# Minibinder designs against a Streptococcus bacteriocin immunity protein

Target sequence: MEKEQQRLYDVIKQAYDYPENRANSHLARLLLSASNQLIKNSNPLTIAEQLNQALDDYLQANDLLLPKSLCGFKQSLDAYLLEKG

Starting binder sequence: PSALSLVLYEIAQINFVEAIEKLIEFAEMGVSKLSKEDLEVVEIALDMIKDPLEVMKKYEKEKAEDEAQ

A model of the two together, with the target as the first chain:
């Protein structure tokens, strides 16, 4: 169980370490909020689901394509969700 | 302390640092330059100070008790 917390955190941290993701206040808010939920011991699967949905909603609402700074993050998040289902 | 407590402690340490760094960035920009979205990140960062401190204090207390035995 603790390994799933660490895995999801690592995925989030990697995305936050991209400067363009930190500079985008909406992306920073999504990533920081997810990290804060992890330390509150929320279910990592629930956090991953909500984060993935929030990102998709953001991109659709603004007619944006997935930026390169989030491609690896999105792949890792999708893989995490598929694996845990 | 449990393995879960250690993981949460480690995450809390990083979250605390990231929150402080973000607040410093906004302070260096100046309040008049912050967008509405920037202020929302400030709110999250403030929450990320309170919760990580609680987690870190709890872990440190548990660790000190274990080492005293």
């Amino acid at each position: 169980m603790e390994k799933e917390q660490q895995r999801l955190y690592d995925v989030i941290k990697q995305a936050y370490d991209y400067p363009e993701n930190r500079a985008n206040s909406h992306l920073a808010r999504l990533l920081l909020s997810a990290s804060n939920q992890l330390i509150k011991n929320s279910n990592p699967l629930t956090i991953a689901e909500q984060l993935n949905q929030a990102l998709d909603d953001y991109l659709q609402a603004n007619d944006l394509l997935l930026p390169k700074s989030l491609c690896g993050f999105k792949q890792s998040l999708d893989a995490y969700l598929l694996e845990k289902g | 302390p449990s393995a879960l407590s250690l993981v949460l402690y480690e995450i809390a340490q990083i979250n605390f640092v990231e929150a402080i760094e973000k607040l410093i960035e906004f302070a260096e920009m100046g309040v008049s330059k912050l967008s509405k979205e920037d202020l929302e990140v400030v709110e999250i960062a403030l929450d990320m100070i309170k919760d990580p401190l609680e987690v870190m204090k709890k872990y440190e207390k548990e660790k000190a008790e274990d080492e005293a035995q």

All structures and outcomes here are computed, and none is confirmed by experiment.

## Opposite target Y9 and S25

What does I to A at position 11, in the binder's first helix, do to the starting design?

Prediction: Predicted affinity falls, and the start remains the parent, the design on which the next replacement is made. Binder I11 rests against target Y9 and I39, whereas the alanine design cannot be placed reliably. A methyl group may be too short to reach them.

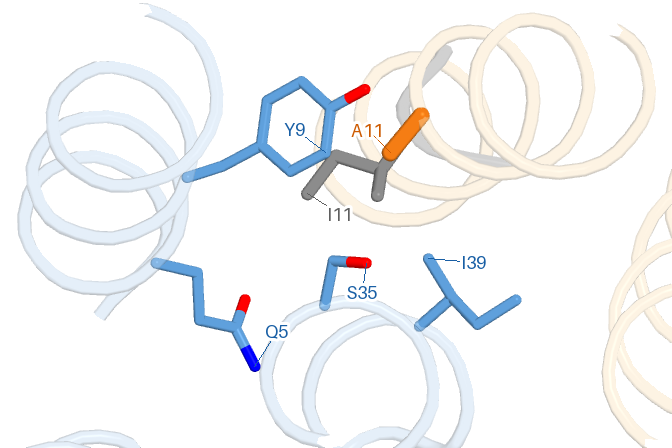
I to A at position 11 near target Y9 and I39, with the old side chain gray, the new one orange and target residues blue. Only one of the repeated predictions is pictured each time, with dashes for its possible hydrogen bonds; the text counts only contacts that most of the models share.

How does D to L at position 38, in the second helix, fare?

Prediction: It ranks far worse and is dropped. Binder D38 hydrogen-bonds to target S25, which a leucine side chain cannot do. That loss is a plausible cause, though the new complex is too uncertain to inspect.

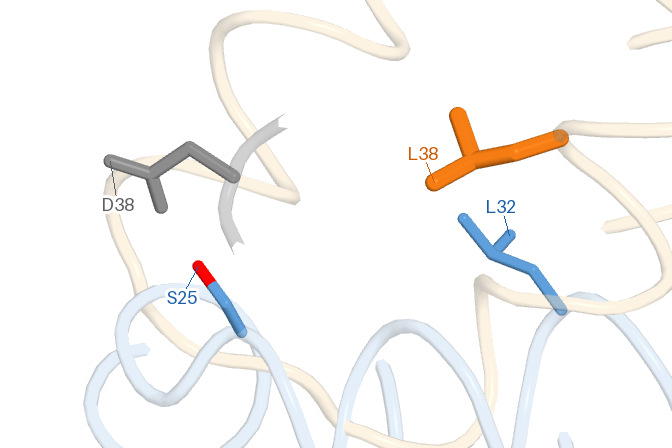
D to L at position 38, overlaid on the parent's pose, with target S25 and L32.

What about I to N at position 11?

Prediction: Predicted binding is much stronger, and this design becomes the parent. Asparagine gives up the contact with target I39 but still lies against Y9, adding a hydrogen bond to target Q6 and a backbone hydrogen bond with Y9. One turn along, binder N15 now meets target Y9 and hydrogen-bonds to both Y9 and K13. The amide seems to support a polar network that isoleucine cannot.

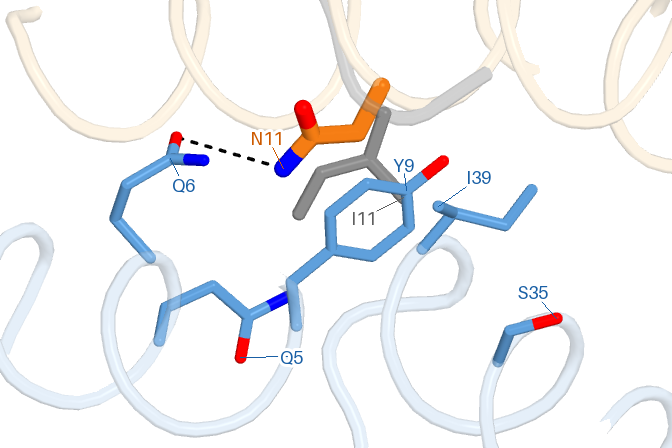
I to N at position 11, with target Q6, Y9 and I39.

## Near target N36, E2 and S25

Does D to G at position 47, in the second helix, matter?

Prediction: It is computed to be unfavorable, so the parent stands. Either residue only grazes target N36, while elsewhere binder L4 loses touch with target M1. The local contacts explain little, but glycine's flexibility may loosen the helix.

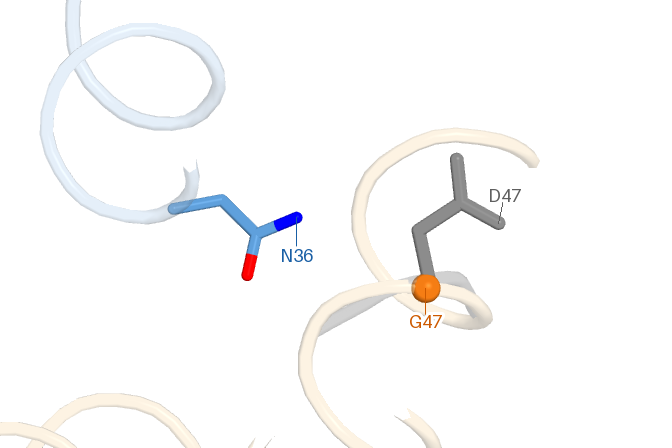
D to G at position 47, with target N36.

What follows from L to R at position 4, early in the first helix?

Prediction: Predicted affinity falls sharply, and leucine stays. Binder L4 lies against target M1, E2 and Q5. Arginine keeps only E2, with which it forms a salt bridge, and binder A3, V7 and L8 lose contact with target E2, Q6 and N41, respectively. The charge pair apparently cannot repay the lost packing.

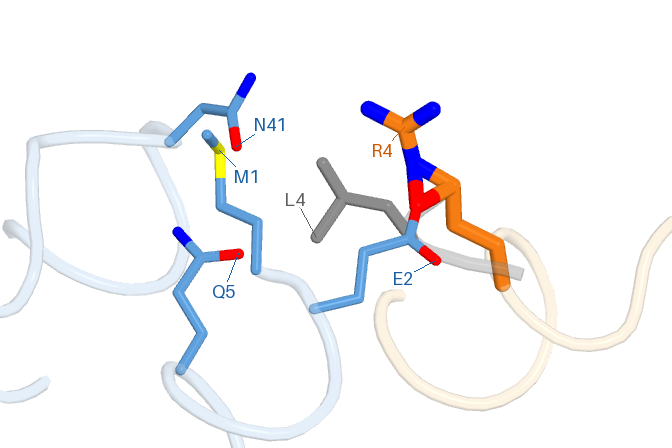
L to R at position 4, with target M1, E2 and Q5.

How does D to Y at position 38 compare with the parent?

Prediction: The design ranks far worse and is set aside. Its placement on the target is uncertain. Tyrosine can hydrogen-bond, but its large ring probably carries the hydroxyl too far out to reproduce aspartate's bond to target S25.

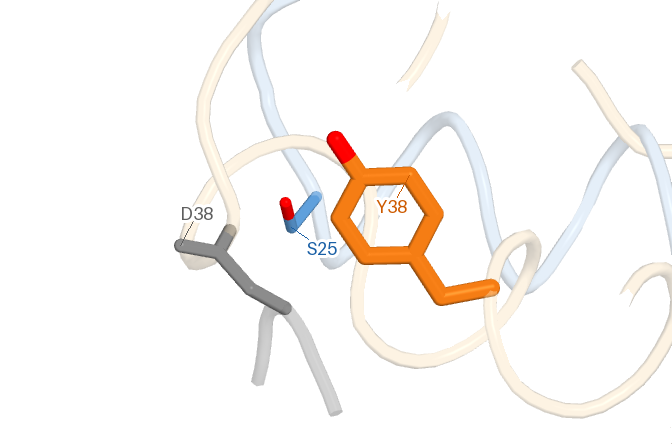
D to Y at position 38, overlaid on the parent's pose, with target S25.

## Around target I39 and S25

What is the effect of A to L at position 12, in the first helix?

Prediction: It is predicted to impair binding greatly, so alanine is retained. Binder A12 just brushes target I39, and with leucine no dependable binding arrangement emerges. There may be little room here for a larger side chain.

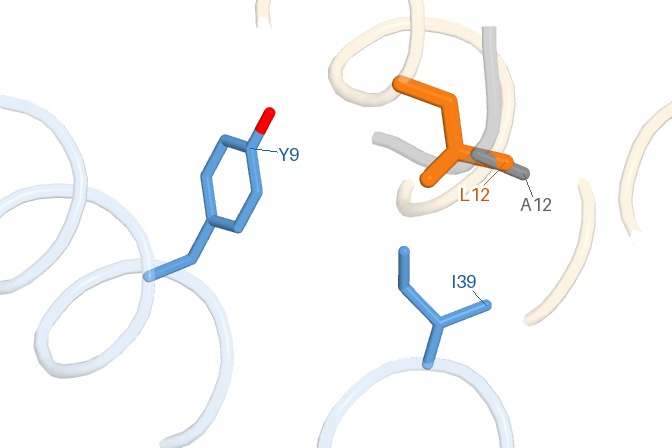
A to L at position 12, with target Y9 and I39.

And N to D at position 11?

Prediction: Predicted binding is much weaker, leaving the parent unchanged. Aspartate touches target I39 but loses asparagine's interactions with Q6 and Y9, and binder A3 and L4 lose contacts too. Although similar in shape, aspartate is charged and its side chain cannot donate a hydrogen bond, which suggests that the neutral amide matters.

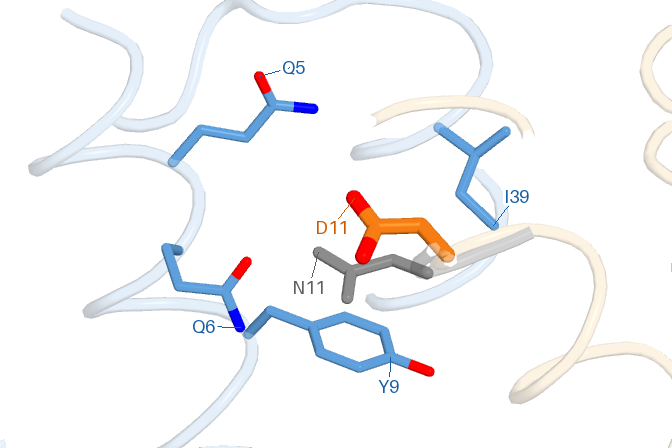
N to D at position 11, with target Q6, Y9 and I39.

What happens with L to F at position 8, in the first helix?

Prediction: The replacement is computed to be strongly unfavorable and is not kept. Phenylalanine retains leucine's contacts with target Q5, I39 and N41 and adds S42, while binder N15 gains packing against target S35. However, binder A3, L4 and V7 part from target E2, Q5 and Q6, respectively. The ring may wedge the start of the helix away.

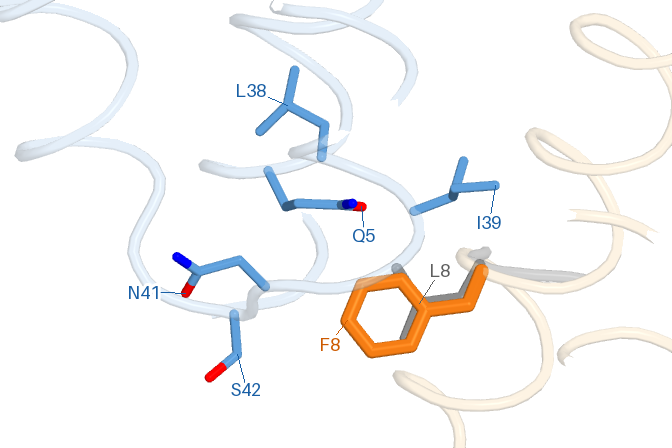
L to F at position 8, with target Q5, I39, N41 and S42.

Where does D to R at position 38 rank?

Prediction: It ranks far worse than the parent, which stays. Arginine skims target S25 without aspartate's hydrogen bond, and binder L4 loses target Q5. Together with leucine and tyrosine, this points to a need for a short hydrogen-bond acceptor.

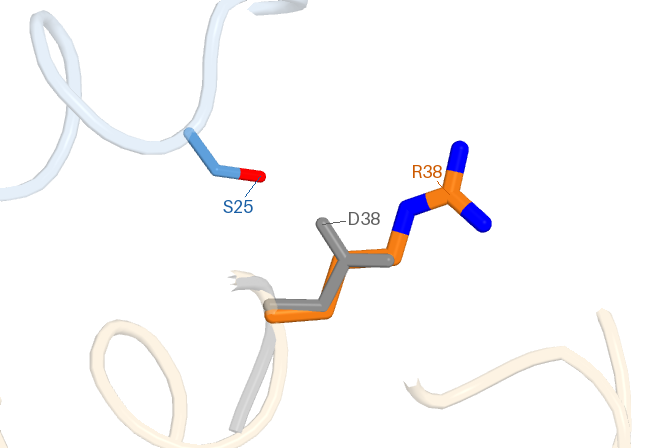
D to R at position 38, with target S25.

## Facing target Q6 and L32

What does V to S at position 7, in the first helix, change?

Prediction: Predicted affinity is about the same, and the parent keeps valine. Packing against target Q6 gives way to a hydrogen bond with it, while binder L4 loses target M1 and Q5. The gain and losses may cancel.

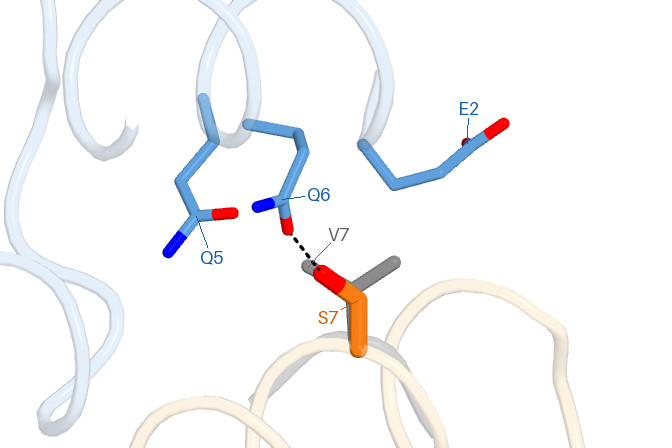
V to S at position 7, with target E2, Q5 and Q6.

How about I to V at position 44, in the second helix?

Prediction: Predicted affinity rises, making this the new parent. Both side chains sit against target L32 and S33, but binder V7 now reaches target E2, and binder N15 gains packing against target S35. Removing one carbon may let the helices settle more snugly.

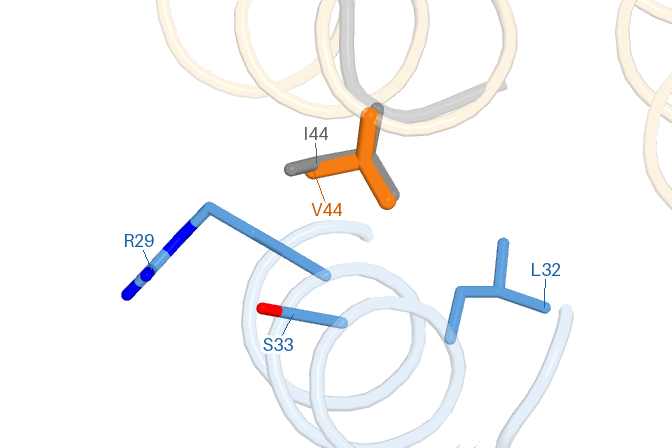
I to V at position 44, with target L32 and S33.

What comes of V to N at position 7?

Prediction: The design ranks worse and is discarded. Valine fits against target E2 and Q6, whereas asparagine hardly meets either. Unlike serine, it supplies no hydrogen bond in exchange, which may explain the difference.

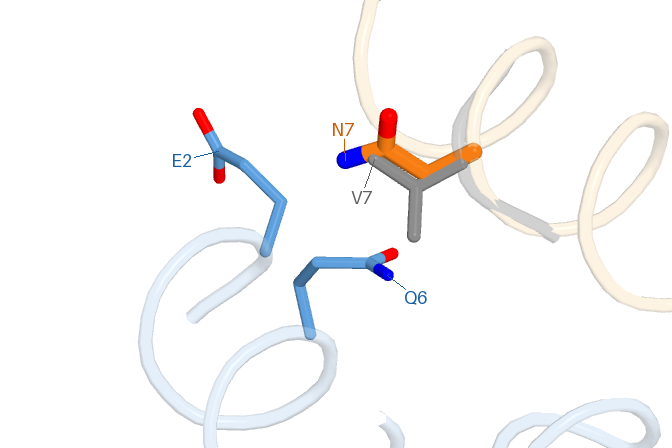
V to N at position 7, with target E2 and Q6.

How does the binder respond to N to L at position 11?

Prediction: Predicted affinity falls steeply, so asparagine stays. The leucine design has no trustworthy bound structure. Its side chain is near asparagine's size but nonpolar, so it presumably cannot sustain the network around target Q6 and Y9.

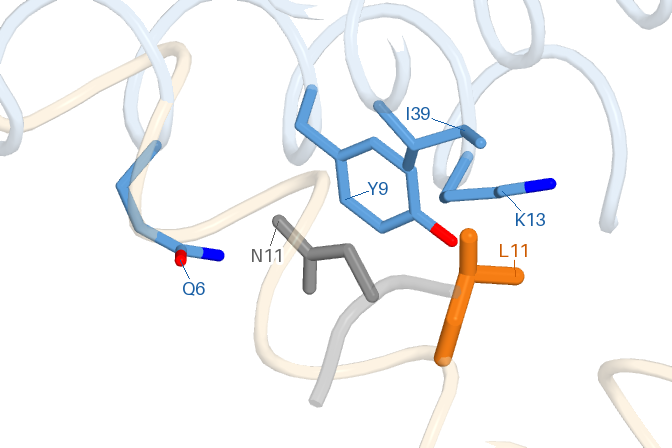
N to L at position 11, overlaid on the parent's pose, with target Q6 and Y9.

## Where both helices meet target I39

What does P to A at position 52, in the second helix, do?

Prediction: It is predicted to improve binding and is carried into the parent. Proline leans on target I39. Alanine scarcely reaches it, but binder N15 now contacts it. Alanine also suits a helix better than proline does, so the benefit may come from the backbone.

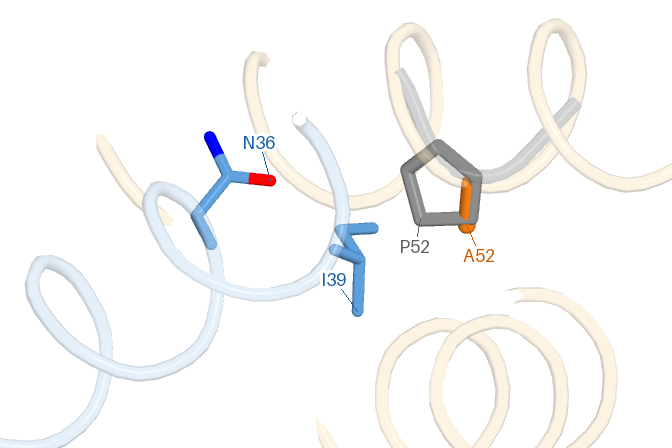
P to A at position 52, with target N36 and I39.

What about N to V at position 11?

Prediction: Predicted binding is weaker, and the parent is retained. Valine contacts target Y9 and I39, as isoleucine does, without asparagine's hydrogen bonds. Binder A12 gains contact with target I39 as binder L8 loses it, and binder N15 loses its packing and hydrogen bond with target Y9. Nonpolar contact again seems a poor substitute for the polar network.

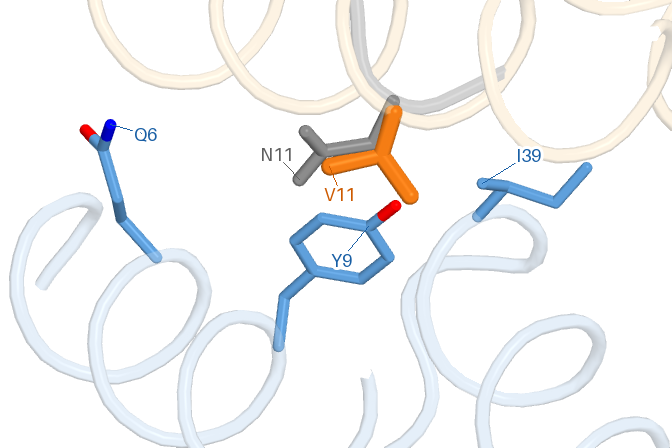
N to V at position 11, with target Q6, Y9 and I39.

## The whole interface

The best design combines I to N at position 11, I to V at position 44 and P to A at position 52. It ranks far better than the start, and its interface is predicted with confidence.

Its sequence: PSALSLVLYENAQINFVEAIEKLIEFAEMGVSKLSKEDLEVVEVALDMIKDALEVMKKYEKEKAEDEAQ

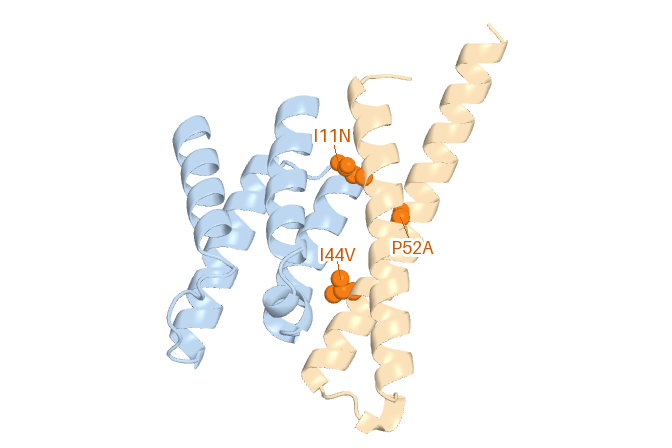
The final complex, with the target pale blue, the binder pale orange and side chains that differ from the start as orange spheres.

On the binder's first helix, the predictions favor asparagine at 11, bonding with target Q6 and Y9 alongside binder N15. They also favor leucine at 4 and 8, valine or serine at 7, and a small alanine at 12. On the second helix they favor aspartate at 38 for target S25, a compact valine at 44 against target L32 and S33, and alanine at 52.

The modelled interface also includes salt bridges from binder E18, E40 and D51 to target K13, R29 and K40, respectively, and nonpolar contacts from binder V41 and M48, though no replacement tests these.

The predictions argue against added bulk at binder positions 8 and 12, arginine at 4, asparagine at 7 and glycine at 47. Most consistently, they disfavor trading the short hydrogen-bonding side chains at 11 and 38 for nonpolar, larger or differently charged ones.